# Mutating a nanobody against a bacterial DUF995 protein

The starting design was a nanobody modelled across the strands and neighbouring loops of its target, a bacterial DUF995 domain-containing protein.

Target: MNRTAAVLAFALLPGTGLAQDTPPLTAEAFEALVEGKTMDTHDQGGSYGVETFLPGRRAIWRDAVQCLEGTWRPQDDMICFDYIGEPWAYCWTYHDMGDALMGLYEGNPEAEPIMLYPTDSIVTCDGFLGA

Starting nanobody: QLQLVESGGGLVQAGGSLRLSCTASGRYYAIGWFRQGPGKEREFVARISSPFGSTYYADSVKGRFTISRDNAKNTLYLQMNSLKSEDTAVYYCAATVGGVFKDPEEVDSWGKGTRVTVSS

Every structure and binding outcome here was computed, not measured. Residues are numbered sequentially along each chain, without an antibody numbering scheme.

The binder's Pro51 and Phe52 sat on a largely aromatic patch that included target Trp61, Tyr83, Tyr90 and Trp92. Binder Ser54 hydrogen-bonded to target Asp43, while binder Arg27 lay against target Trp88 and formed a salt bridge with target Glu106. This design was the first running best, and every mutation was made in the binder.

## G26F, Y29D, S54N and G98H

The thing to know about this mutant is that it greatly weakened the predicted interaction. Binder Tyr29 had rested against target Tyr105 and Glu112, and Ser54 had held target Asp43. An aspartate near Glu112 may have been repelled, but without a reliable pose the cause remained uncertain.

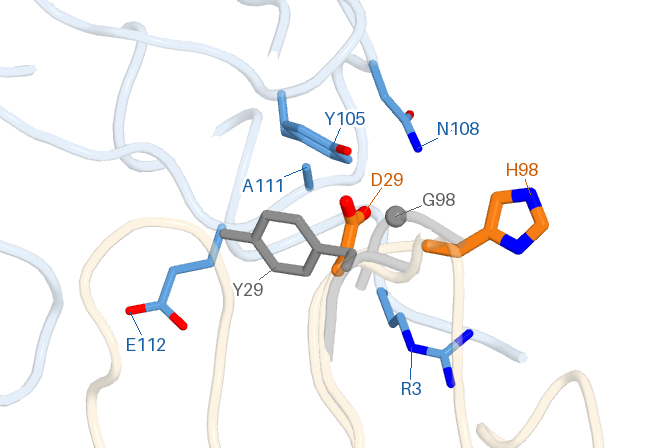
Y29D and G98H are overlaid on the earlier pose near target Tyr105, Ala111 and Glu112, with old side chains gray, new ones orange and target residues blue. Each close-up shows one of several predicted models, with close polar atoms joined by dashes; the discussion ignores those that don't recur across predictions.

## P51L, E106D and V107I

Here we examined P51L with two conservative mutations, and predicted binding fell sharply. Binder positions 106 and 107 had lacked steady contacts, whereas Pro51 had nestled against target Tyr90, Trp92 and Tyr105. The mutant could not be placed confidently, perhaps because leucine lacks proline's compact, rigid ring.

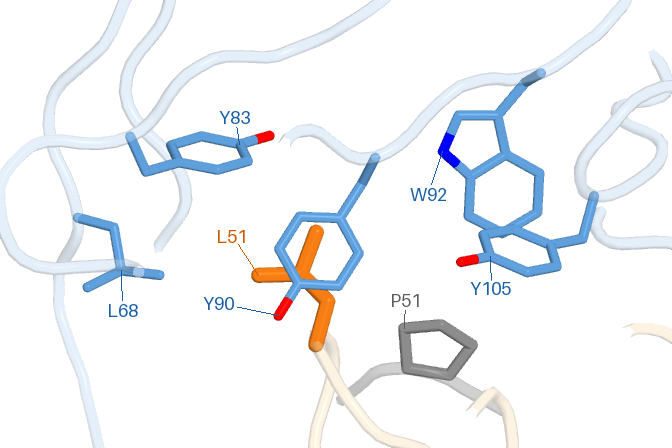
P51L is shown with target Tyr90, Trp92 and Tyr105.

## R27V, G99L and V100R

Once these mutations were made, the modelled interaction was severely undermined, leaving no dependable pose. Valine could not reproduce binder Arg27's salt bridge to target Glu106. Larger side chains at positions 99 and 100 might also have crowded the target loop around Glu112.

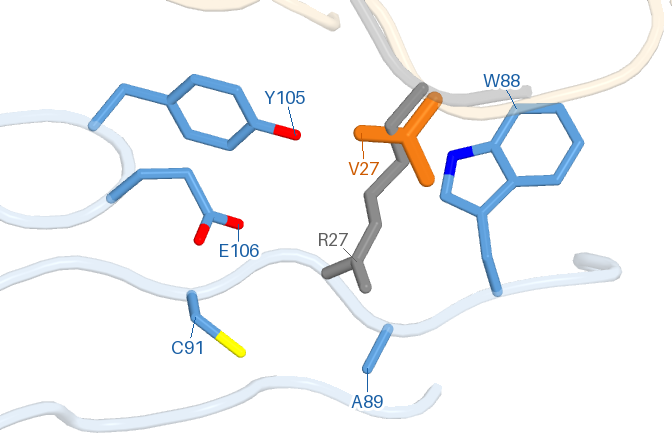
R27V is shown with target Trp88 and Glu106.

## G26M, S50N, S54D and V100I

The prediction placed this mutant below the running best, so the starting design stayed. Binder Asn50 gained a hydrogen bond to target Tyr48, but Asp54 traded serine's hydrogen bonds with target Asp43 for a close approach of like charges. That probably outweighed the gain, and binder Asn71 also lost its packing against target Glu86.

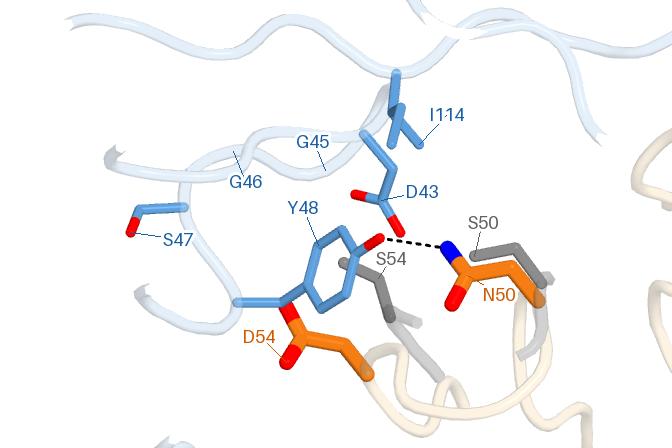
S54D and S50N are shown with target Asp43 and Tyr48.

## G26V, Y28T and G98R

The thing to know about this trio is that it strengthened the predicted interaction, becoming the running best. The contacts did not explain why. Binder positions 26 and 28 lost their faint contacts, and position 98 gave up a backbone hydrogen bond to target Ala111. The new arginine only grazed target Glu110 and Glu112, though its positive charge may have suited that acidic loop.

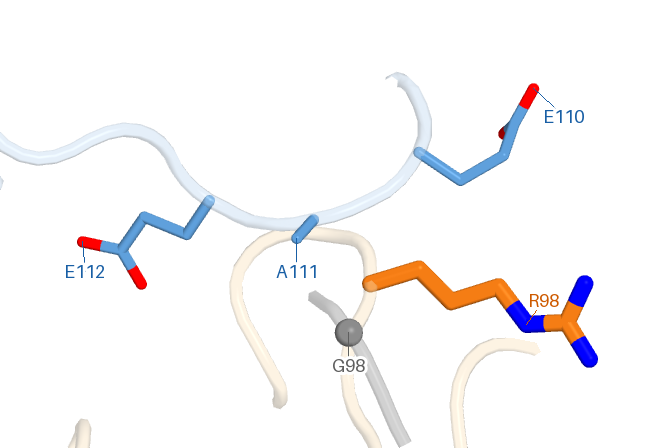
G98R is shown near target Glu110, Ala111 and Glu112, with the old binder overlaid on the new pose.

## Y29N, V97N and E106D

Here we examined two new asparagines alongside E106D, and predicted binding was essentially unaffected. Binder Asn29 kept tyrosine's contact with target Tyr105 but lost Trp92. Position 97 switched its backbone hydrogen bond from target Ala111 to Asn108, and binder Pro51 regained target Tyr105. The exchanges seemed to balance, and the mutations were not kept.

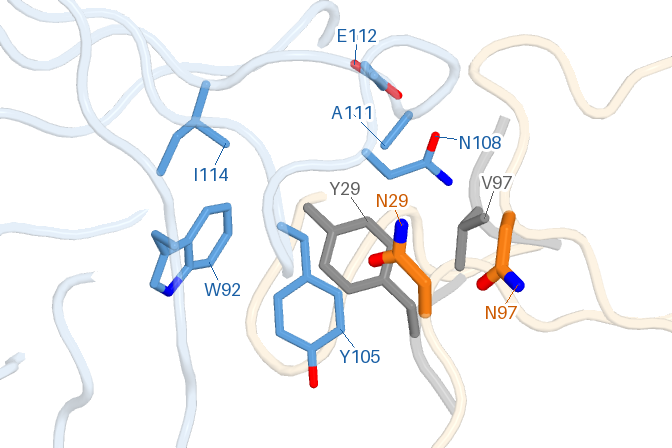
V97N and Y29N are shown with target Trp92, Tyr105, Asn108 and Ala111.

## Y29F, P51L, V97N and R98G

Once these four were in place, the computed interaction was badly undermined, and no trustworthy pose emerged. The binder lost both the proline that had met target Tyr90 and the arginine beside the acidic loop. A second setback involving P51L cast suspicion on leucine without isolating it.

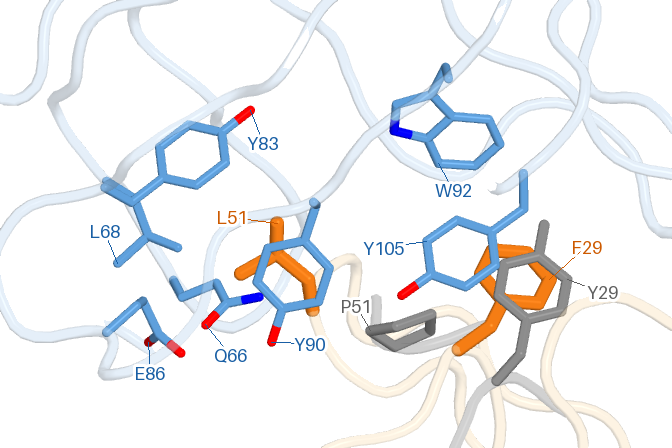
P51L and Y29F are shown with target Tyr90, Trp92 and Tyr105.

## R27L, G53V and R98A

Modelling put this mutant far below the running best, with its placement unresolved. Binder Arg27 had supplied packing against target Trp88, a hydrogen bond to the backbone of target Ala89 and the salt bridge. Leucine could offer only the packing. Valine may also have strained the binder loop at position 53, while R98A removed another positive charge.

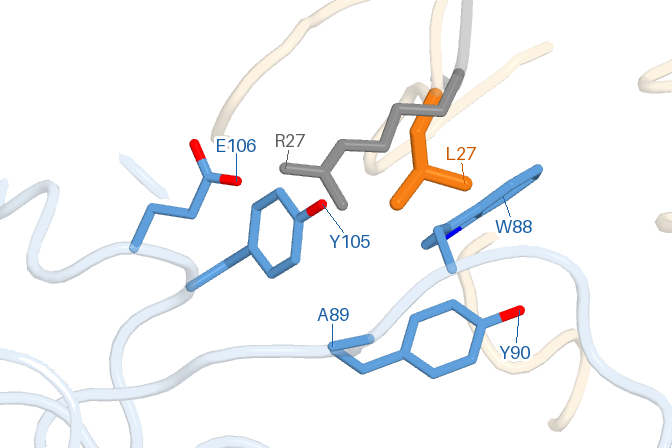
R27L is overlaid on the earlier pose near target Trp88, Ala89 and Glu106.

## S50W, P51V, F52N and S54V

What matters about this rewritten loop is that it greatly weakened predicted binding. Binder Phe52 had lain against target Trp61, Leu68, Tyr83 and Tyr90, a hydrophobic surface that a small, polar asparagine would probably cover poorly. Val54 also lacked serine's hydroxyl for target Asp43. No convincing pose remained to help separate these effects.

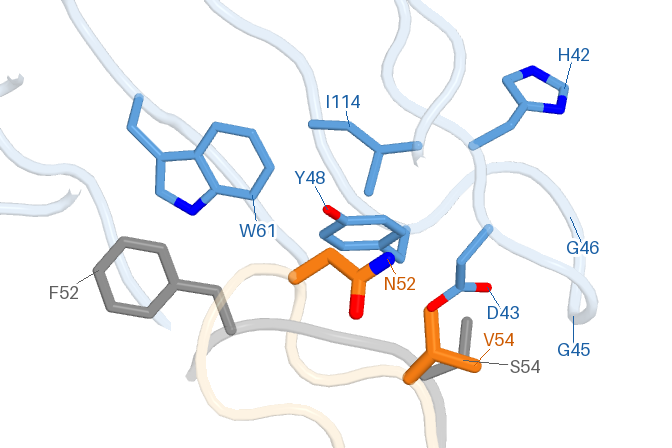
F52N and S54V are overlaid on the earlier pose near target Asp43, Tyr48 and Trp61.

## R47S, S50T and S54R

Here we examined R47S, S50T and S54R together, and expected binding was much diminished, with no settled pose. Serine could not keep binder Arg47's salt bridge to target Glu112. Arginine at position 54 complemented target Asp43 in charge, but may have been too long for the space serine had occupied.

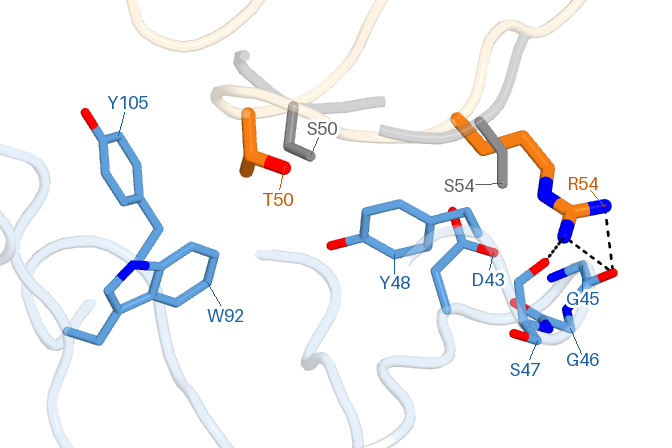
S54R and S50T are shown with target Asp43 and Tyr48.

## I31M, R98G and V107I

With these mutations made, the predicted interaction was weakened. Binder positions 31 and 107 had no lasting target contact before or after, and Gly98, like the arginine, only skimmed the target's acidic loop. Lost electrostatic attraction was plausible, but the contacts gave no clear answer.

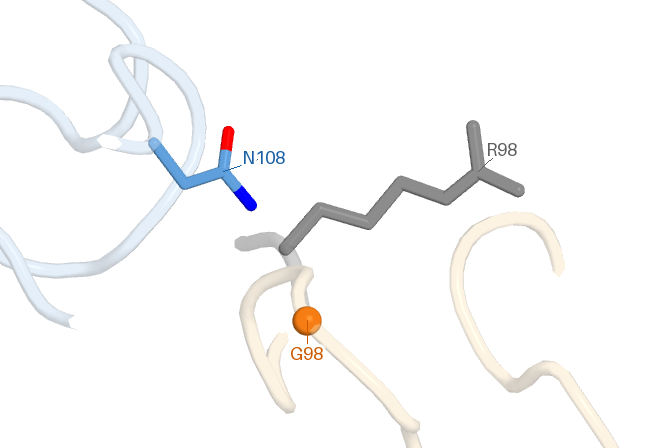
R98G is shown near target Asn108, with the old binder overlaid on the new pose.

## R27G, Y29W and G53D

The calculation ranked this mutant far beneath the running best and found no secure pose. Glycine removed the binder side chain that had reached target Trp88 and Glu106. Tryptophan may have been too bulky against target Trp92 and Tyr105, and the new aspartate risked repulsion from target Asp43.

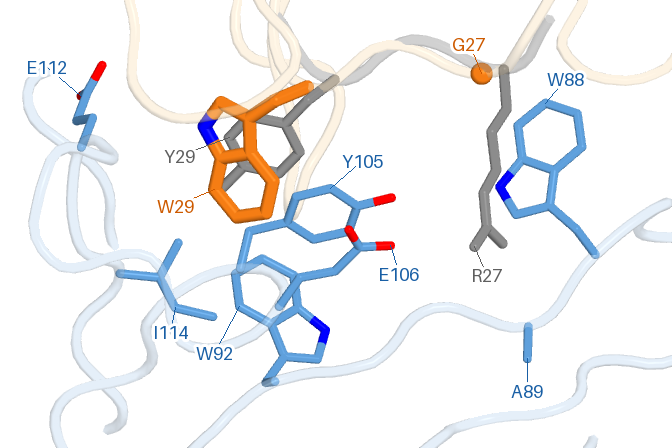
Y29W and R27G are overlaid on the earlier pose near target Trp88, Trp92, Tyr105 and Glu106.

## Y29N, V97N, G99R and V100D

The thing to know about this combination is that it strengthened the modelled interaction and became the running best. Where glycine had only brushed the target, binder Arg99 made a backbone hydrogen bond with target Glu110 and leaned on Glu112 and Pro113. Binder Asp100 had no steady partner, while Asn29 and Pro51 both met target Tyr105. The two asparagines had earlier been neutral alongside E106D, which suggested a contribution from G99R or V100D.

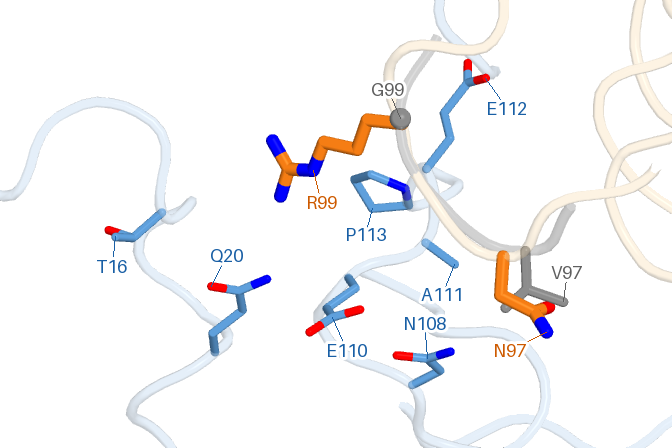
G99R and V97N are shown with target Glu110, Ala111, Glu112 and Pro113.

## V26G, R99G and V107I

Here we examined two returns to glycine with V107I. Predicted binding was enhanced, and all three were carried forward. Binder Gly99 kept the backbone hydrogen bond to target Glu110, so that bond did not need arginine. Binder Asn97 lost its bond to target Ala111, but Pro51 recovered target Trp92, and binder Phe52 and Asn71 engaged target Glu86. With Gly26 scarcely touching the target and Ile107 making no steady contact, the gain may have come from a subtle reseating.

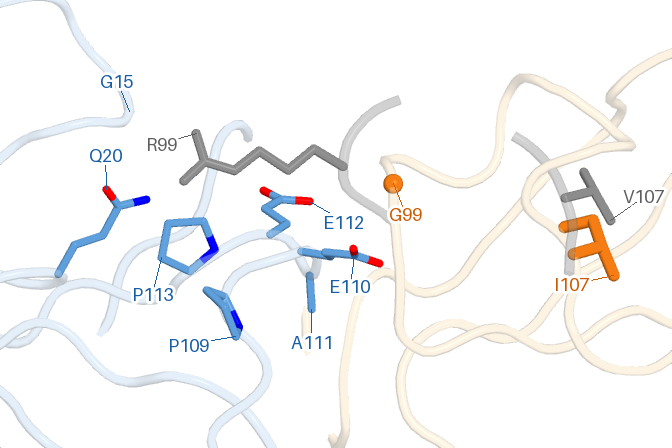
R99G and V107I are shown with target Glu110, Ala111, Glu112 and Pro113.

## T28Y, N29F, S49R and P51L

The prediction placed this mutant far below the running best, without a credible pose. Binder Pro51 had been touching target Tyr90, Trp92 and Tyr105, Asn29 had shared that last tyrosine, and Thr28 and Ser49 had made only glancing contacts. All four replacements added bulk, so crowding was a reasonable guess.

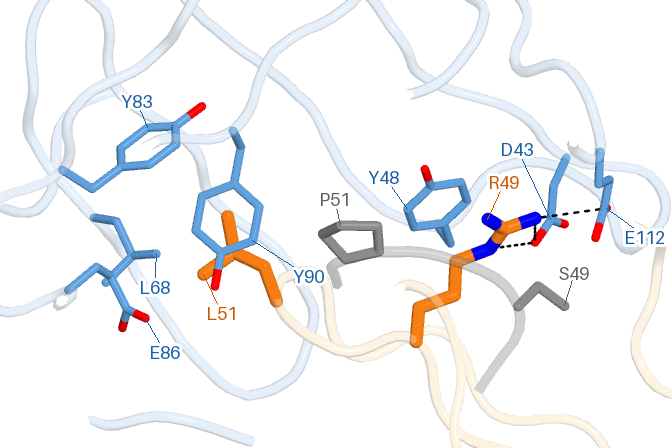
P51L and S49R are shown with target Asp43, Tyr83, Tyr90 and Glu112.

## The best design and what the predictions favored

The best design was the mutant made with V26G, R99G and V107I, and its predicted binding was far better than at the start. Its net mutations were Y28T, Y29N, V97N, G98R, V100D and V107I.

Final nanobody: QLQLVESGGGLVQAGGSLRLSCTASGRTNAIGWFRQGPGKEREFVARISSPFGSTYYADSVKGRFTISRDNAKNTLYLQMNSLKSEDTAVYYCAATNRGDFKDPEEIDSWGKGTRVTVSS

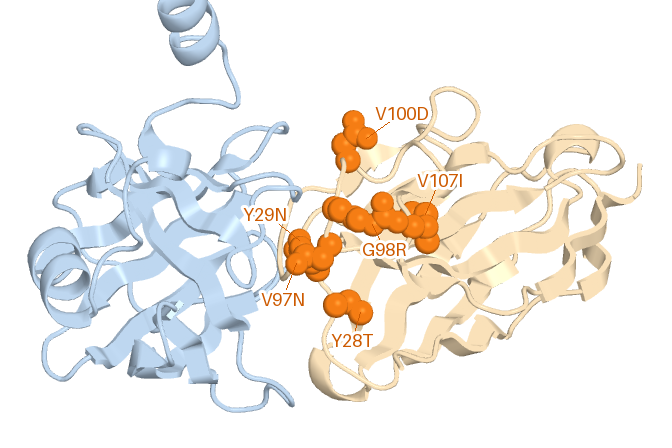
The final complex is shown with the target pale blue, the binder pale orange and side chains that differ from the start as orange spheres.

The predictions favored keeping a compact Pro51 and an aromatic Phe52 on the target's hydrophobic patch, with a small hydrogen-bond donor, Ser54, at target Asp43. Binder Arg27 and Arg47 supplied positive partners for target Glu106 and Glu112. Around this core, an asparagine at binder position 29 sufficed against target Tyr105, and binder Asn71 bonded to target Glu86. Along the target's acidic loop, the favored arrangement combined backbone hydrogen bonds from binder Asn97 and Gly99 with Arg98 against target Glu110.

Because mutations always came in groups, these individual preferences remained inferences. Taken together, the predictions argued against removing the binder's arginines at 27, 47 or 98, putting leucine at 51, enlarging Gly53 or Ser54, or bringing negative charge close to target Asp43.